Mutations in a minibinder designed against a NUDIX hydrolase

The target is a NUDIX hydrolase from an unclassified Oscillospiraceae bacterium, or possibly one domain of that protein. The site consists of β-strands, neighbouring loops and a small part of a helix. The binder has 77 residues.

Target sequence: MRLLFDMDKKDYDPDGTKFFRPSVRGIIVRGGKLALVHSLKYDYYKFPGGGIDDGETHTATLVREVREETGLNVLPESVREYGYVYRAQKGKTEDIFVQENFYYFCGVSDVRSGTSLDGYEAEEQFTLEFAASRYAAEVNRTHDHGEKDGNERFAVMNERDTRVLEMLADELGL

Starting binder: SMNEEITEKIKKRLYEILDDYRAKHGPNVVSADLMLALIDAAKSLGATEISSLREDDSITFDFELNGERQTVILKLK

Here is the predicted structure of the unmutated complex.
């Protein structure tokens, strides 16, 4: 899978022990728009997806996470590589925190299931929206995100997904 | 049924909010604030476990009333 871009802060001892938390993200296109998760409370967009559970394949993670966040049912045979983003930084308790985010094009069935939002996802009122990739990127870069704007973890996630949104807009006219 | 009656009340109320918002902000504006106002109104009428979907021509809400899933579609036209 190709590297899209690198978010290595280089703020750690390079001889330190690495801790890995890989994640997968779904790129779902319908009618020239992307299926995205909109946090209505903080007014930002993200790709549906999340962390890989122990023993899960990337495809199984996509099916699970996309359904939990959006109710969309990923067709496993439709999953195709797009690329990954590398992230590394000094961990809170770990020497080096490493997270690769793997982005996959996914097809979905016509039928939606119910969502299963975690407490924070429900509090933020995560909602499925089919949005233009460039518009979603613009919202992420220019809108007020409330309390999130002072949060370093959010800043990293927001920059990562926003750059991917911009790449998709440029490459696919989304 | 009672759930069908409540669902129709929800739909009517959501259209009132949508129409008022569009009169103030224009017919082509759908914001996070509007979406939250619609969700809050549905909650006030008994909807729980709300998921929403925004498309170019419609807003869809799926929710529970007394353990049953209901759907409301608002046409933006």
């Amino acid at each position: 899978m190709r590297l899209l871009f690198d978010m290595d802060k280089k703020d750690y001892d390079p001889d330190g022990t690495k801790f890995f938390r890989p994640s997968v993200r779904g790129i779902i296109v319908r009618g020239g728009k992307l299926a995205l998760v909109h946090s209505l409370k903080y007014d930002y967009y993200k790709f549906p997806g999340g962390g890989i559970d122990d023993g899960e394949t990337h495809t199984a993670t996509l099916v699970r996470e996309v359904r939990e966040e959006t109710g969309l049912n990923v067709l496993p045979e439709s999953v195709r590589e797009y690329g990954y983003v590398y992230r590394a930084q000094k961990g809170k308790t770990e020497d080096i925190f490493v997270q690769e985010n793997f982005y996959y094009f996914c097809g979905v069935s016509d039928v939606r299931s119910g969502t299963s939002l975690d407490g924070y996802e429900a509090e933020e009122q995560f909602t499925l929206e089919f949005a233009a990739s460039r518009y979603a990127a613009e919202v992420n870069r220019t809108h007020d995100h409330g309390e999130k704007d002072g949060n370093e973890r959010f800043a990293v996630m927001n920059e990562r997904d926003t750059r991917v949104l911009e790449m998709l807009a440029d490459e696919l006219g989304l | 049924s009672m759930n069908e009656e409540i669902t129709e009340k929800i739909k009517k109320r959501l259209y009132e909010i949508l129409d008022d918002y569009r009169a103030k902000h224009g017919p082509n504006v759908v914001s996070a604030d509007l979406m939250l106002a619609l969700i809050d109104a549905a909650k006030s009428l008994g909807a729980t476990e709300i998921s929403s979907l925004r498309e170019d021509d419609s807003i869809t809400f799926d929710f529970e009333l007394n353990g049953e899933r209901q759907t409301v579609i608002l046409k933006l036209k």

Initially, the binder's second helix rests against target Leu40, Asp43 and Gln125, while its first strand forms backbone hydrogen bonds with target Leu128. All structures are computed, and every outcome is a prediction from a modelled interface, not a measurement. Mutations are always in the binder, and each trial builds on the running best.

1. The first trial puts tryptophan in place of Glu55, a first-strand residue that forms a salt bridge with target Arg30. It scores above the starting design and becomes the running best. Trp55 lies against target Lys33, and the binder shifts: its Glu49 reaches target Gly114, and its Ser51 meets target Arg112 and Leu128. Binder Met35, Ile39 and Ser52 each give up a contact. The gain may owe more to this repositioning than to the tryptophan's own packing.

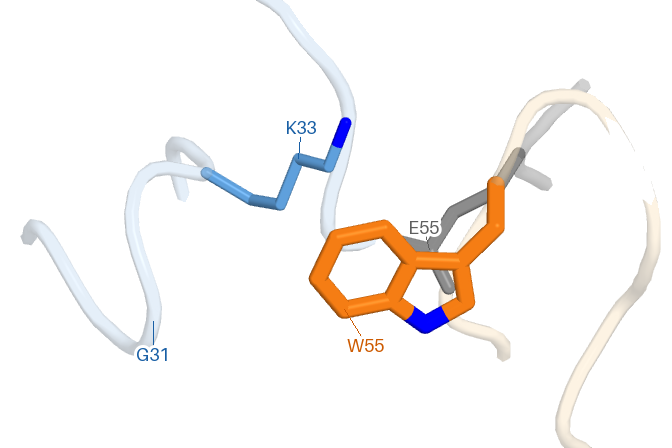
Tryptophan in place of Glu55 near target Gly31 and Lys33, with the old binder laid onto the new pose (old side chain gray, new one orange, target residues blue). These views use one predicted model apiece and draw its polar contacts as dashes; only those that persist from model to model count as bonds in the text.

2. The second helix takes serine in place of Ala32, which rests on target Asp43, and arginine in place of Lys43, which grazes target Gln125. The pair scores above the running best, and both are kept. Ser32 contacts target Leu40 as well as Asp43, and Arg43 hydrogen-bonds to Gln125. A small hydroxyl and a far-reaching guanidinium plausibly suit these partly polar surfaces, though their contributions cannot be separated.

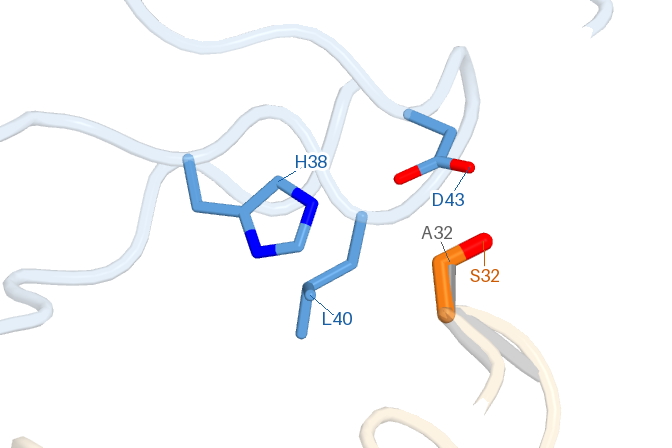
Serine in place of Ala32, with target His38, Leu40 and Asp43.

3. Phenylalanine goes in place of Leu36, a helix residue nestled against target Leu40 and Gln125. The variant scores far below the running best. No reliable bound arrangement emerges, which suggests that a rigid aromatic ring does not fit the space leucine occupies.

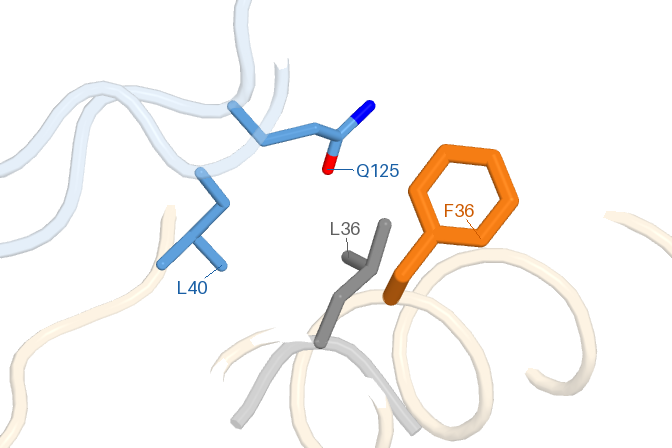
Phenylalanine in place of Leu36, with target Leu40 and Gln125.

4. This trial puts isoleucine in place of Ser52, whose backbone pairs with target Leu128 and Phe130. It scores below the running best. Ile52 preserves the pairing and adds contact with target Glu129, so the contacts do not readily explain the decline. A hydrophobic side chain may be a poor neighbour for that carboxylate.

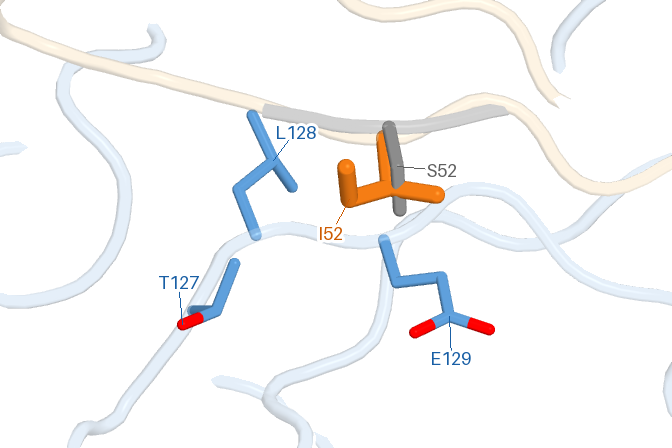
Isoleucine in place of Ser52, with target Thr127, Leu128 and Glu129.

5. Glutamate returns in place of Trp55, which lies against target Lys33. The result scores above the running best and replaces it. Glu55 only brushes Lys33 and does not recover its salt bridge with target Arg30, although its charge may suit these basic surroundings. The preference is the reverse of that in trial 1, perhaps because the binder now carries Ser32 and Arg43 and holds its shifted position without tryptophan.

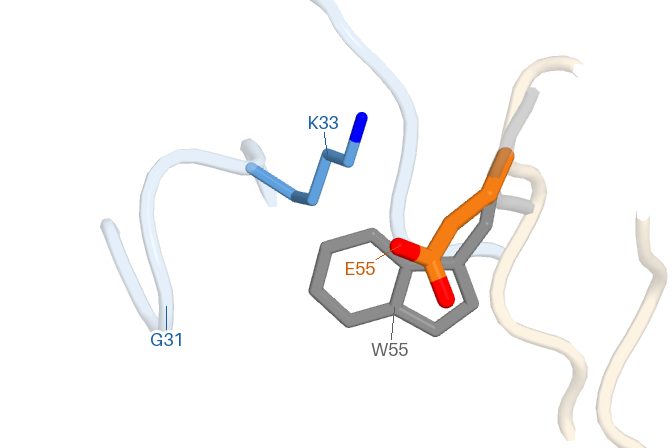
Glutamate in place of Trp55, with target Gly31 and Lys33.

6. Phenylalanine in place of Leu36 is combined with glutamine in place of Arg69. The leucine contacts target Leu40 and Gln125, while the arginine, on the third strand, sits near the like charge of target Arg112. Together they score far below the running best, and the binder's placement is uncertain. Trial 3 suggests that Phe36 is enough to cause this, masking any benefit from relieving the repulsion.

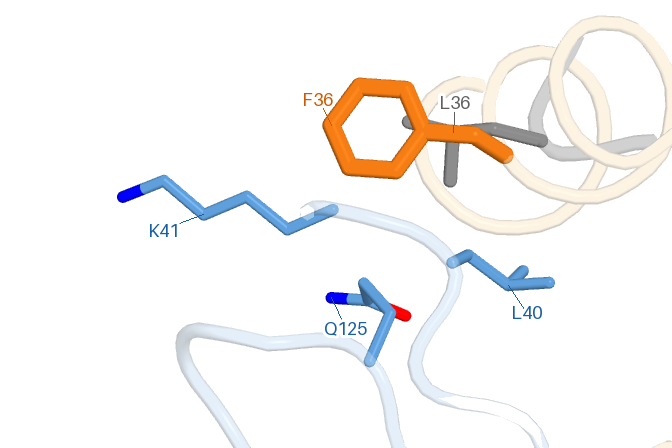
Phenylalanine in place of Leu36, with target Leu40, Lys41 and Gln125.

7. Three mutations come together: lysine in place of Ile39, glutamine in place of Ser52 and serine in place of Asp62. Ile39 lightly touches target Leu40 and Thr127, Ser52 pairs with the target strand, and Asp62 skims target Arg112. This combination scores far below the running best. The model finds no dependable pose, so no single mutation can be blamed. Placing a charge beside Leu40 is one possible cost.

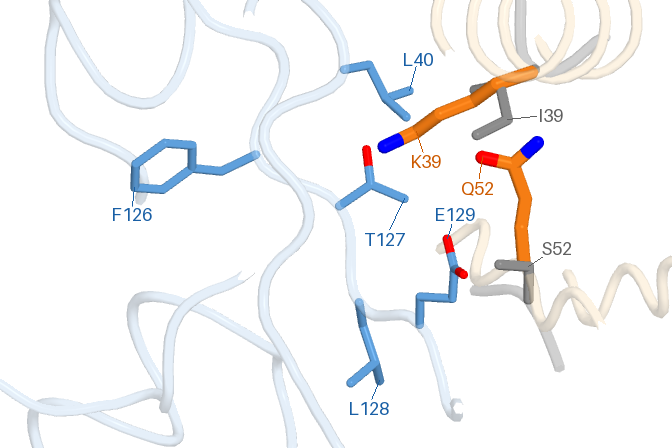
Glutamine in place of Ser52 and lysine in place of Ile39, laid onto the earlier design's pose, with target Leu40 and Phe126 to Glu129.

8. The binder receives lysine in place of Arg43, phenylalanine in place of Leu53 and methionine in place of Glu55. Beforehand, Arg43 hydrogen-bonds to target Gln125, Leu53 sits against target Lys33 and Phe130, and Glu55 brushes Lys33. The variant scores far below the running best. Lys43 has no stable partner, Phe53 moves to target Arg112 and Leu128, and Met55 takes over Phe130. The binder shifts, regaining some starting contacts but losing those of its Ser32, Glu49 and Ser51 with target Asp43, Gly114 and Arg112, respectively. The new hydrophobic packing apparently fails to compensate.

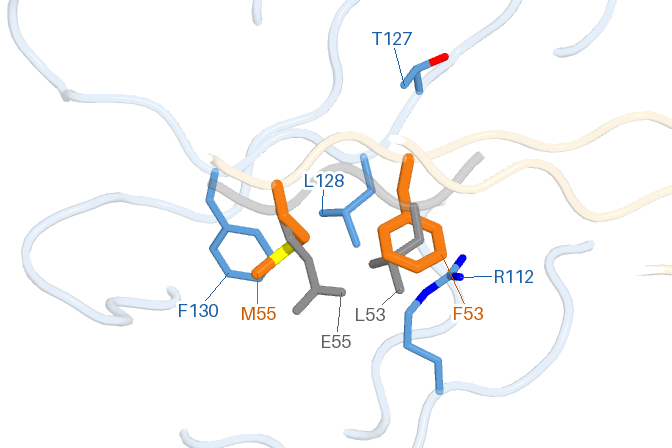
Phenylalanine in place of Leu53 and methionine in place of Glu55, with the old binder laid onto the new pose, near target Arg112, Thr127, Leu128 and Phe130.

9. Methionine is tried in place of Leu38, a second-helix residue with no consistent target contact. It scores far below the running best. Met38 makes no lasting contact either, so the interface offers no explanation. An effect on the binder's internal packing is possible.

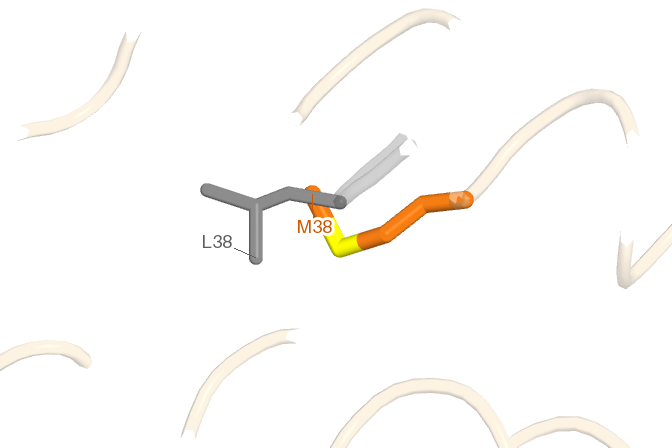
Methionine in place of Leu38, with no target residue close enough to be drawn.

10. Methionine in place of Leu38 is now joined by histidine in place of Asp40, on the same helix, and aspartate in place of Lys75, on the third strand. None of the old residues steadily touches the target. The trio scores above the running best, and all three are carried forward. His40 just reaches target Gln125, while Met38 and Asp75 remain without partners, which hardly accounts for the gain. Given trial 9, one or both added mutations seem to offset the methionine or change its effect.

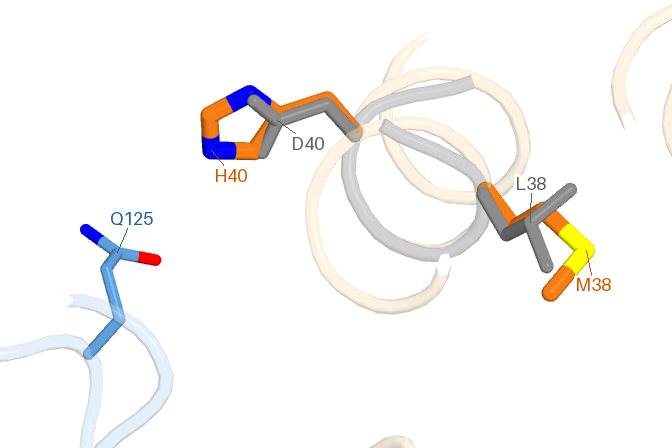
Histidine in place of Asp40 and methionine in place of Leu38, with target Gln125.

11. Glycine goes in place of Glu49, a loop residue that rests on target Gly114 and hydrogen-bonds to both the backbone and side chain of target Thr115. The mutation scores below the running best. Gly49 retains none of these contacts, so the likely cost is the loss of a polar anchor on the target loop, perhaps with added flexibility.

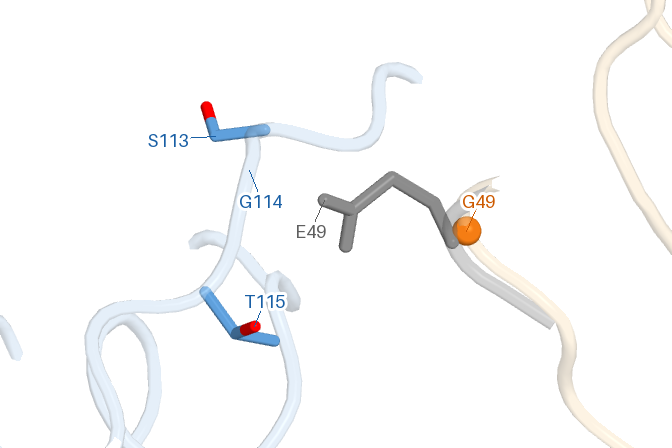
Glycine in place of Glu49, with target Ser113, Gly114 and Thr115.

12. This trial puts glutamine in place of both Met35 and Leu36, which together cover target Leu40, with Leu36 also touching target Gln125. It scores far below the running best. Both glutamines still contact Leu40; Gln35 hydrogen-bonds to target Glu129, and Gln36 to the Leu40 backbone. However, binder residues 36 and 43 both lose Gln125. The new hydrogen bonds appear to be a poor exchange for that loss and for nonpolar cover over Leu40.

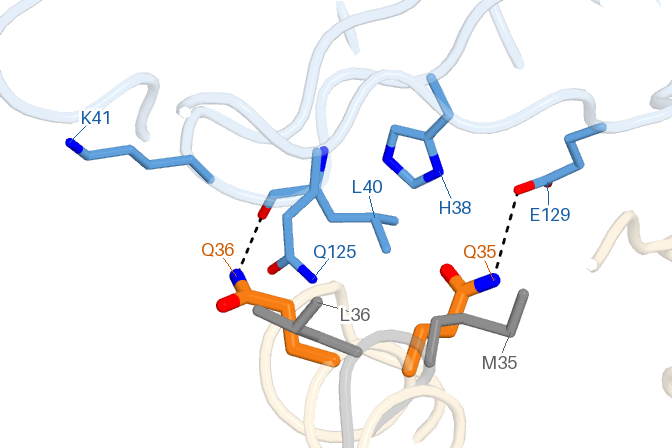
Glutamine in place of Leu36 and Met35, with target His38, Leu40, Lys41, Gln125 and Glu129.

13. The mutations are phenylalanine in place of Met35, methionine in place of Leu36 and glutamate in place of Ser51. The first two old residues cover target Leu40, Leu36 also meets target Gln125, and Ser51 hydrogen-bonds to target Arg112 while touching target Leu128. The set scores far below the running best. Glu51 keeps Leu128 and forms salt bridges with target Arg30 and Arg112. Meanwhile, Phe35 leaves Leu40 for target Glu129, Met36 loses Gln125, and binder Ser32 loses its hydrogen bond to the Leu40 backbone. Disrupted helix packing probably outweighs the charge pairing, though no mutation is isolated.

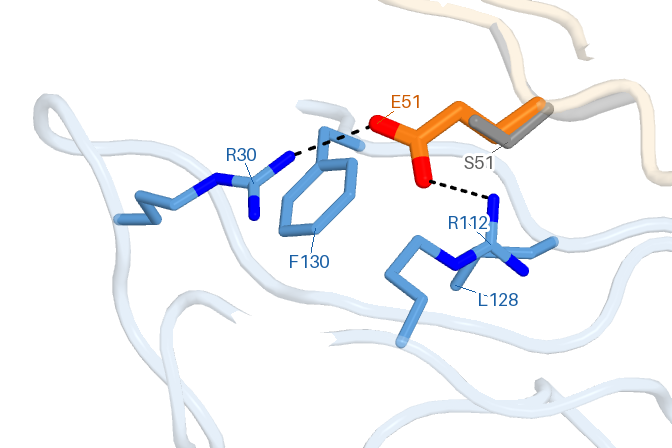
Glutamate in place of Ser51, with target Arg30, Arg112, Leu128 and Phe130.

14. Leucine goes in place of Glu49, which holds target Gly114 and Thr115, and isoleucine in place of Arg54. This first-strand arginine hydrogen-bonds to target Tyr45 and Tyr135, forms a salt bridge with target Glu129 and pairs with the backbone of target Phe130. The double mutant scores below the running best. Leu49 abandons the loop for target Thr127, while Ile54 keeps only the backbone pairing and packing against Tyr135. Binder Ser32 moves off target Leu40, hydrogen-bonding to target Asp43 and Tyr135 and touching target Val139. Losing the loop anchor could be sufficient explanation, as in trial 11.

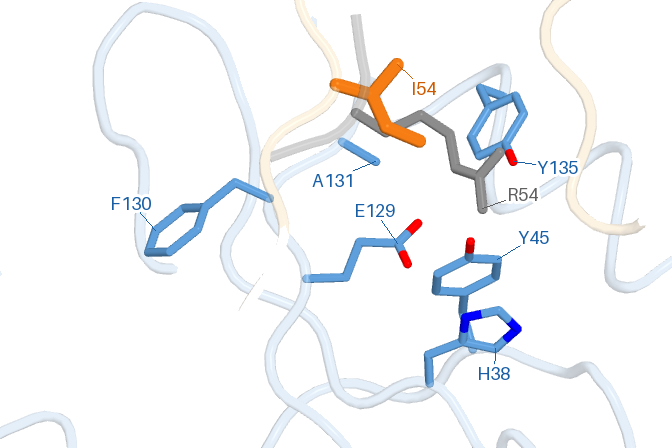
Isoleucine in place of Arg54, with target Tyr45, Glu129, Phe130 and Tyr135.

15. Asparagine is tried in place of Arg54, the partner of target Tyr45, Glu129, Phe130 and Tyr135. It scores about level with the running best, which stays unchanged. Asn54 hydrogen-bonds to Glu129, keeps the backbone pairing and leans on Phe130, while binder Ser32 rearranges as in trial 14. The salt bridge and the arginine's hydrogen bonds to the tyrosines thus seem replaceable, which points further towards Leu49 as the cost in that trial.

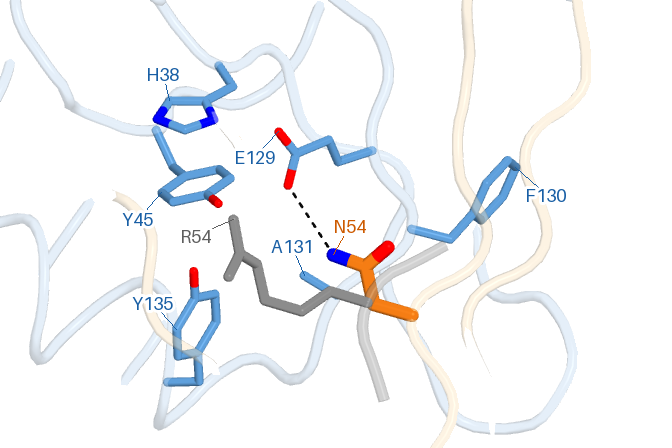
Asparagine in place of Arg54, with target Tyr45, Glu129, Phe130 and Tyr135.

The best design overall comes from trial 10. It scores far above the starting design and has a confidently predicted interface. Its mutations are Ser32, Met38, His40, Arg43 and Asp75, with the original glutamate restored at position 55.

Final binder: SMNEEITEKIKKRLYEILDDYRAKHGPNVVSSDLMLAMIHAARSLGATEISSLREDDSITFDFELNGERQTVILDLK

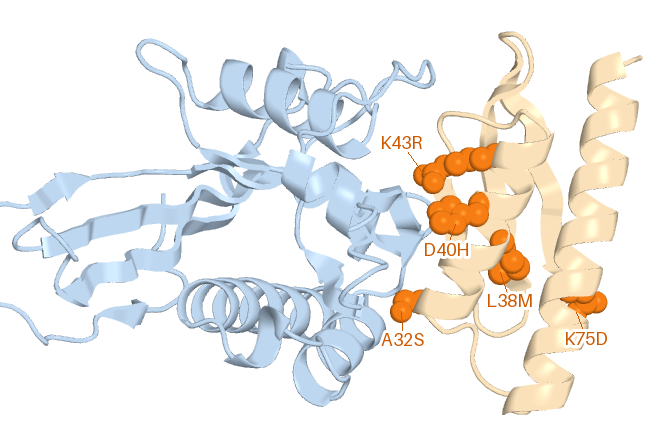
The final complex, with the target pale blue, the binder pale orange and side chains that differ from the start shown as orange spheres.

For this target, the predictions favor a binder strand whose backbone, at positions 52 and 54, pairs with target Leu128 and Phe130. Serine is preferred to isoleucine at 52, and either arginine or asparagine serves at 54, beside target Glu129. The best design keeps leucine at 53 against target Phe130 and serine at 51 near target Arg112, though neither is tested alone. Glutamate at 49 is favored for hydrogen bonding to target Thr115.

On the helix, the predictions favor nonpolar cover of target Leu40 by methionine at 35 and especially leucine at 36, flanked by serine at 32 and by an arginine at 43 that reaches target Gln125. They disfavor phenylalanine at 36, glutamines at 35 and 36 together, and removal of the polar side chain at 49. Extra salt bridges or hydrogen bonds do not appear to repay disturbed packing around Leu40, and the effects of mutations at 38 and 55 depend on the rest of the binder.